Scientist: The target is the IIA component of a beta-glucoside-specific phosphotransferase system from Bacilli, and the starting design is a 74-residue minibinder.

Target: MADNNELTTELDSMAIILHAGNAKSCAFEALKEVKERNTEAFTRKITEAKEEIKLAHRAHAELLRKLSSENRMKEVDLLLVHAEGHLSSTDIAVDMIRELGEIYQWKWSLSNE

Starting design: SNEELLETAEELYEEAQDFKEQFLTVLEDAEDLVAEFGNDDVGGLLERVKEFLEALEEDIDALKEIIEKLKRRQ

Predicted starting complex, target first:
């Protein structure tokens, strides 16, 4: 069976986008939960967001390795830059949402005395 | 292909705009916490949220320019 290099490259790029999107979704859900005083759900959703970020990084590394082994790094340099930028911005956003949510957890712990 | 690049750019543009709109709620929450607590740690977070939103706006503008260029190449 012949390999379909264009299809597998497209699927690898979609995996990065999918996992980054999932991470964002989990982080915003976490923020919503903690504002409603659901601190355990907040912690679970942040953990899920960080796992999705790890999966996005893994997919990105696999794409770089594949392009390098196929001597195709020159063909997709701009796409790799954009994909890396989106992954980095997602990582930063999730971390800021985590910090914000931890402040809410602290606030709620004060009211429970 | 140019058509595939355009579709990808338009999807990224829509995602970035949605992300910005969602992240405005983070800005509001950070502002509220600064008003409530007013410490350096919360203030520092607020400034980083503002900087992230500015960078996101720049990315959205760049995507718009890319989309316009790709449409002219059709």
């Amino acid at each position: 069976m012949a390999d379909n290099n264009e299809l597998t490259t497209e699927l690898d790029s979609m995996a990065i986008i999918l996992h980054a999107g999932n991470a964002k979704s989990c982080a915003f859900e976490a923020l919503k939960e903690v504002k409603e005083r659901n601190t355990e759900a907040f912690t679970r959703k942040i953990t899920e967001a960080k796992e999705e970020i790890k999966l996005a990084h893994r997919a990105h590394a696999e794409l770089l390795r594949k392009l390098s082994s196929e001597n195709r790094m020159k063909e997709v340099d701009l796409l790799l830059v954009h994909a890396e930028g989106h992954l980095s911005s997602t990582d930063i956003a999730v971390d800021m949402i985590r910090e914000l949510g931890e402040i809410y957890q602290w606030k709620w712990s004060l009211s429970n005395e | 292909s140019n058509e595939e690049l355009l579709e990808t750019a338009e999807e990224l543009y829509e995602e970035a705009q949605d992300f910005k709109e969602q992240f405005l709620t983070v800005l509001e929450d950070a502002e509220d916490l600064v008003a409530e607590f007013g410490n350096d740690d919360v203030g520092g977070l607020l400034e980083r949220v503002k900087e992230f939103l500015e960078a996101l706006e720049e990315d959205i503008d760049a995507l718009k320019e890319i989309i316009e260029k790709l449409k002219r190449r059709q």

How does it sit?

Colleague: Two binder helices lie against the target's helices. On helix 1, F19, F23, V26 and L33 cover a largely nonpolar strip including target F28, A93, I97 and L100. On helix 2, L45 and F52 flank target M96. Binder D29, E36 and R48 form salt bridges with target K35, K107 and E99, respectively. These structures are computer models, and every effect on binding is predicted by scoring them, not measured.

Scientist: Taking this as the parent, what does E15M+R48H+V49Y do?

Colleague: Predicted affinity decreases sharply. M15 finds target I17, and Y49 hydrogen-bonds to the backbone of target M96, but H48 gives up the salt bridge to target E99. Binder F23 also loses target A93 and I97, so the bulky tyrosine may be disturbing nearby packing.

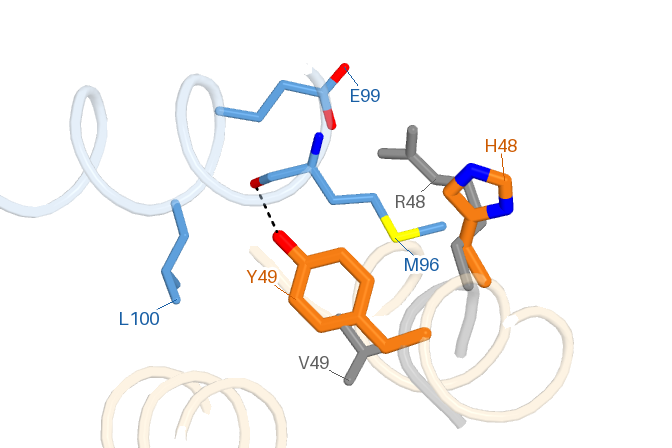
V49Y and R48H near target M96, E99 and L100, with old side chains gray, new ones orange and target residues blue. In every panel, a dashed line is a polar contact in that particular model; the discussion ignores those that don't recur across predictions.

Scientist: And L12R+E15K+Q22L, all on helix 1?

Colleague: This mutant is inferior by the score. R12 reaches target H82 and K15 grazes target H86, where neither position had a lasting contact. L22 meets target F28 as glutamine did. No lost contact explains the decline, though added positive charge may suit those histidines poorly.

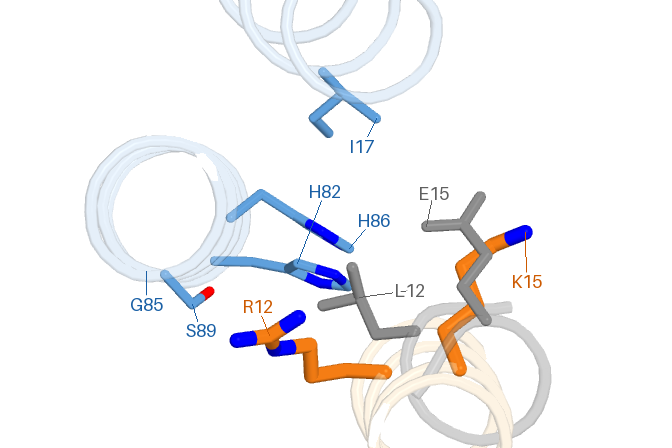
L12R and E15K with target I17, H82, G85, H86 and S89.

Scientist: What about E65K on helix 2?

Colleague: It is predicted to be neutral. Neither side chain engages the target, which probably explains why reversing the charge matters so little. Binder E15 gains a hydrogen bond to target H86, but the parent stays.

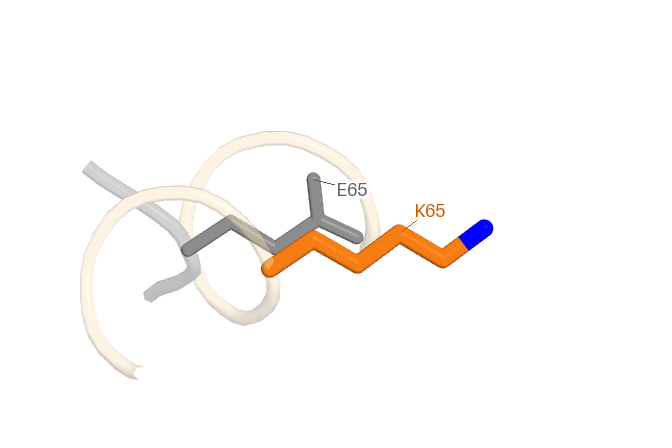
E65K, with no target residue near enough to draw.

Scientist: How does F19L+V49F+F52N fare?

Colleague: Computed binding goes down steeply, and no reliable bound arrangement emerges. In the parent, F19 rests on target K24, F28 and A93, and F52 on target S89, I92 and M96. Removing both rings while enlarging V49 plausibly spoils the fit.

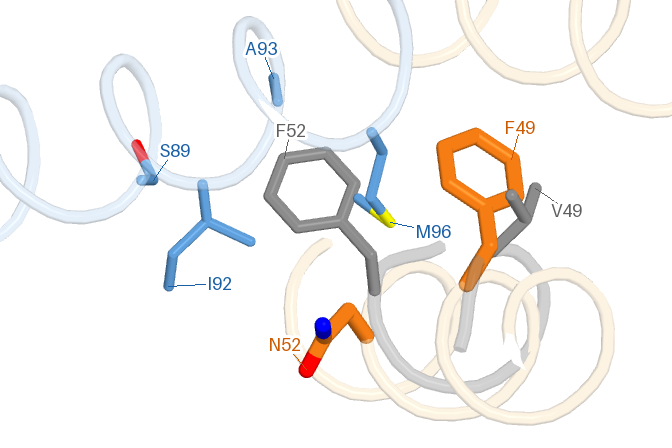
F52N and V49F, overlaid on the parent's pose, with target S89, I92, A93 and M96.

Scientist: What happens with L12P+F19V+V42F?

Colleague: It is predicted to destabilize the complex severely, and its placement is uncertain. Proline can break helix 1, valine has less reach than F19, and phenylalanine might crowd target I103, which V42 touches. Any of these could contribute.

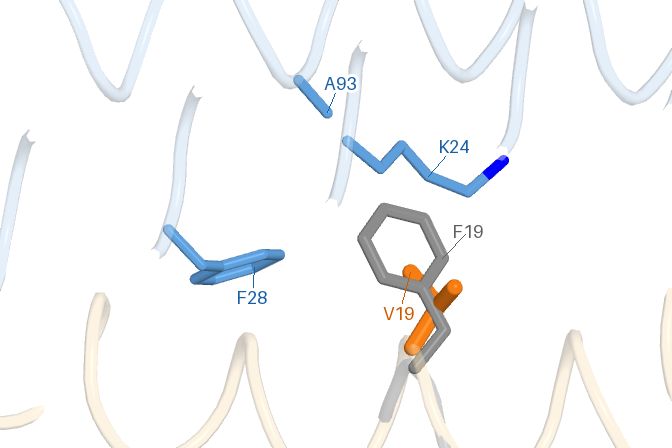
F19V with target K24, F28 and A93.

Scientist: And D29E alone?

Colleague: That replacement is predicted to be strongly deleterious. Glutamate keeps the salt bridge to target K35 and the contact with L100, trading packing on target Y104 for a hydrogen bond. Binder E4 also comes near the like-charged target E10. These changes hardly explain so large a loss, but the shorter acid evidently suits this site better.

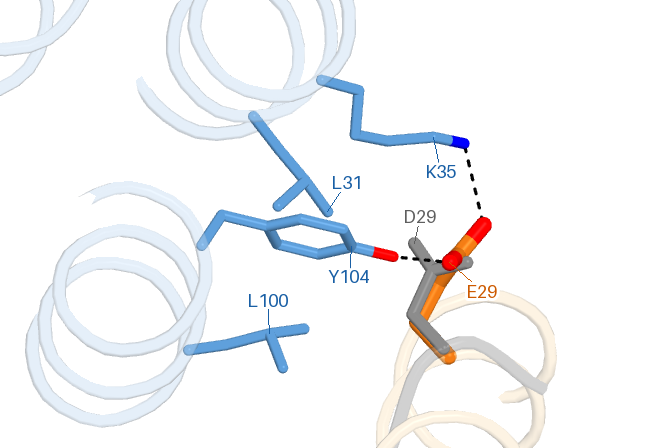
D29E with target L31, K35, L100 and Y104.

Scientist: What does F19Y+L45R+F52Y do?

Colleague: The mutant is far inferior by the score, with no dependable docking. L45 normally lies against target M96, E99 and L100. Arginine could pair with E99, but it brings charge onto a mostly greasy patch, while both tyrosines add hydroxyls that may be costly to bury.

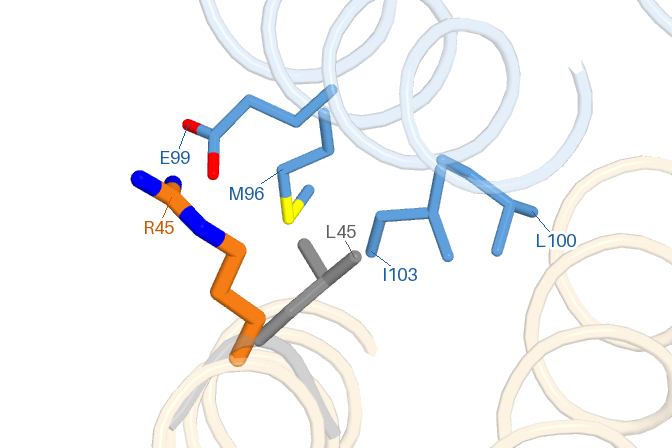
L45R, overlaid on the parent's pose, with target M96, E99, L100 and I103.

Scientist: What about F19M?

Colleague: Predicted affinity increases, and this becomes the parent. Methionine keeps target K24 and A93 but releases F28, which binder V26 now touches. V26 loses target I97, and binder L33 loses target L100. The gain may therefore come from a flexible side chain fitting more comfortably than a rigid ring.

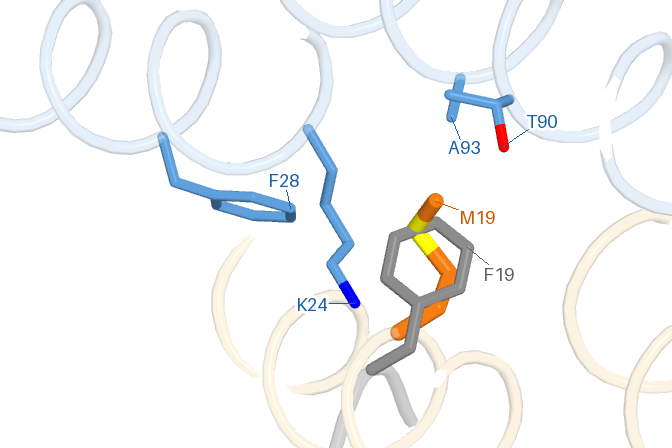
F19M with target K24, F28, T90 and A93.

Scientist: On that parent, how does F23M+L45F+D59K fare?

Colleague: It is predicted to stabilize the complex, and all three replacements carry forward. F45 retains leucine's contacts and extends to target I103. M23 holds target A93 and M96 while letting go of F28 and I97, and K59 only brushes target S89. Broader nonpolar coverage at 45 is a plausible cause, but none is tested alone.

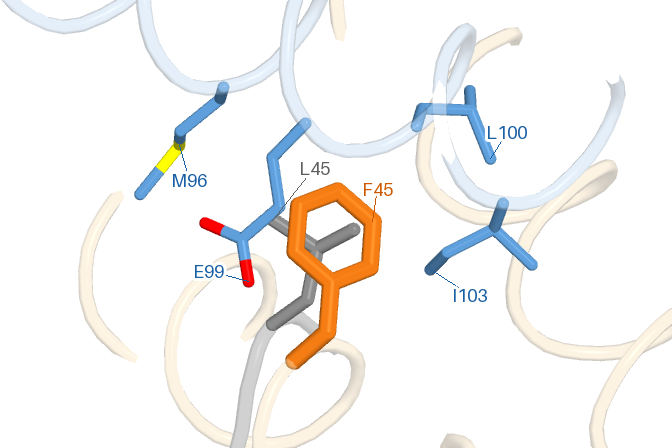
L45F with target M96, E99, L100 and I103.

Scientist: And M19Y+L33K+V49L?

Colleague: Computed binding goes down a long way. Y19 adds hydrogen bonds to target S89 and T90, and L49 settles against target M96. However, K33 loses leucine's contact with target I103, as does binder F45, and binder M23 leaves target M96. The polar gains apparently cannot offset the disrupted nonpolar packing.

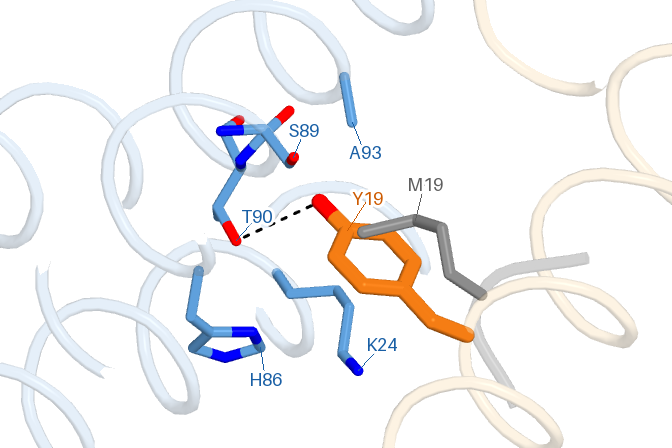
M19Y with target K24, H86, S89, T90 and A93.

Scientist: What does V42I do?

Colleague: Predicted affinity is essentially unchanged, so the parent stays. Isoleucine sits against target I103 just as valine does, and its extra carbon finds no new partner.

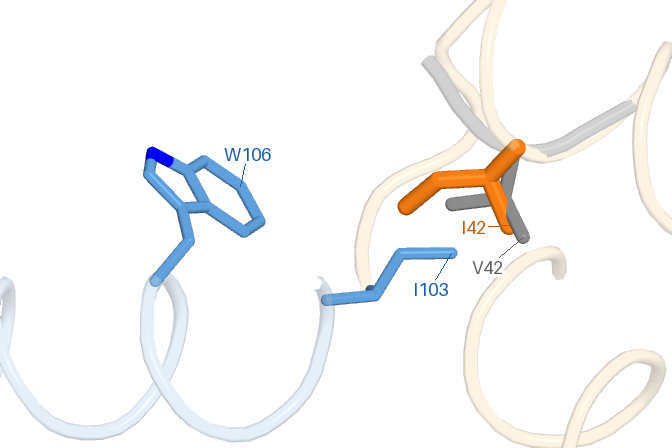
V42I with target I103 and W106.

Scientist: And E15T+V42I+G43A?

Colleague: The combination is predicted to be beneficial and becomes the parent. In the preceding parent, E15 touches target H82 and H86; threonine keeps both but drops a hydrogen bond to H82. Binder L12 gains target L78, and binder F52 regains target S89. A43 makes no lasting contact, though alanine favors a helix more than glycine does. Since V42I alone is neutral, the benefit probably involves the other replacements.

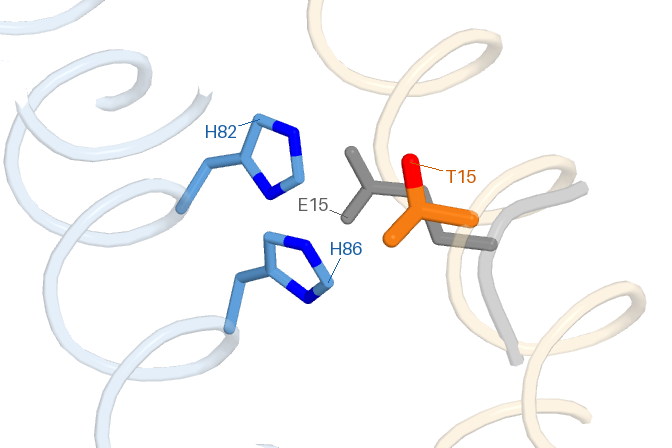
E15T with target H82 and H86.

Scientist: How about D29M+F45A+R48D?

Colleague: Predicted affinity decreases drastically, and the models cannot place the binder with confidence. The replacements remove the charge partners of target K35 and E99, put an acid near E99, and strip the ring covering target M96, L100 and I103. Their separate costs are unknown.

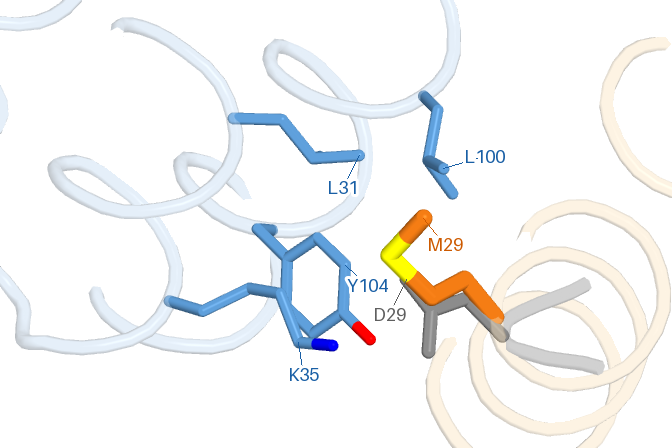
D29M, overlaid on the parent's pose, with target L31, K35, L100 and Y104.

Scientist: What happens with F52H?

Colleague: It is predicted to destabilize the complex. Histidine still meets target I92 and M96 but loses S89, and helix 1 sheds contacts with target L78, H82 and T90. A smaller, more polar ring seems to fill this site less well.

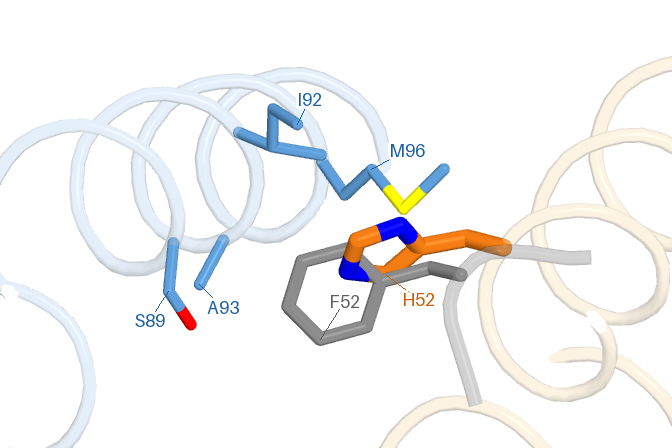
F52H with target S89, I92, A93 and M96.

Scientist: And E36T+F52A+K59R?

Colleague: This mutant is markedly inferior by the score. T36 loses the salt bridge to target K107, and A52 keeps only target M96, abandoning S89 and I92. R59 leans on target G85, apparently too little to compensate. The result agrees with F52H, although the lost charge pair may also matter.

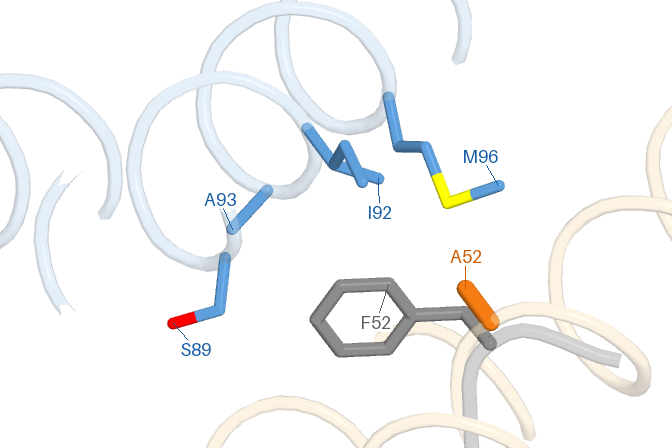
F52A with target S89, I92, A93 and M96.

Scientist: What does L5D+L12A+Q22K do?

Colleague: Computed binding goes up, making this the parent. D5 largely withdraws from target L78, and A12 leaves it while keeping target H82. K22 stays on target F28 but loses glutamine's hydrogen bond to target K24, which now forms a salt bridge with binder D18. That pairing may help, though the credit cannot be divided.

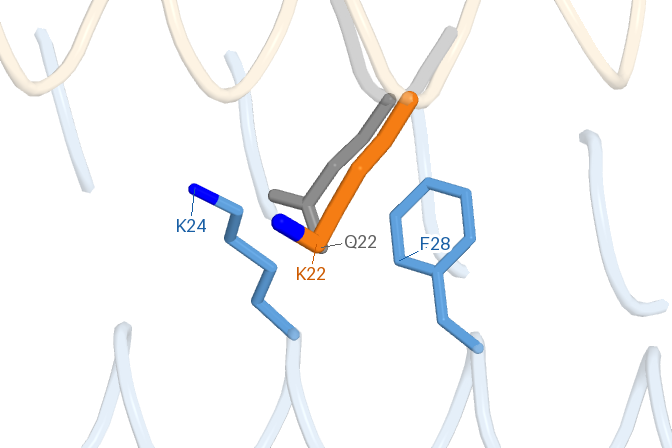
Q22K with target K24 and F28.

Scientist: Which design is best overall?

Colleague: That last mutant, which is far superior to the start by the score and has a confidently modelled interface. It carries L5D+L12A+E15T+F19M+Q22K+F23M+V42I+G43A+L45F+D59K.

Final design: SNEEDLETAEEAYETAQDMKEKMLTVLEDAEDLVAEFGNDDIAGFLERVKEFLEALEEKIDALKEIIEKLKRRQ

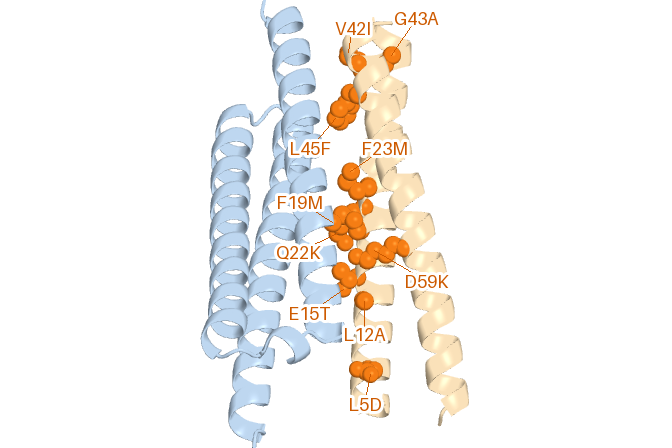
The final complex, with the target pale blue, the binder pale orange and side chains that differ from the start as orange spheres.

Scientist: So what does this target want from a binder?

Colleague: The predictions favor a nonpolar center. That means methionine at binder 19 against target K24 and A93, and phenylalanine at 52 against target I92 and M96, both supported by single replacements. M23, F45 and the small A12 and T15 belong to favorable combinations, so their individual value is less certain. Leucine at 33 and either valine or isoleucine at 42 cover target I103.

Around that center, the favored design pairs binder D18, D29, E36 and R48 with target K24, K35, K107 and E99, respectively. The predictions argue against lengthening D29 to glutamate or putting a smaller, polar ring at 52. More tentatively, they disfavor charge at 33 or 45, larger residues at 49, proline in helix 1, and giving up salt bridges or nonpolar packing for extra hydrogen bonds.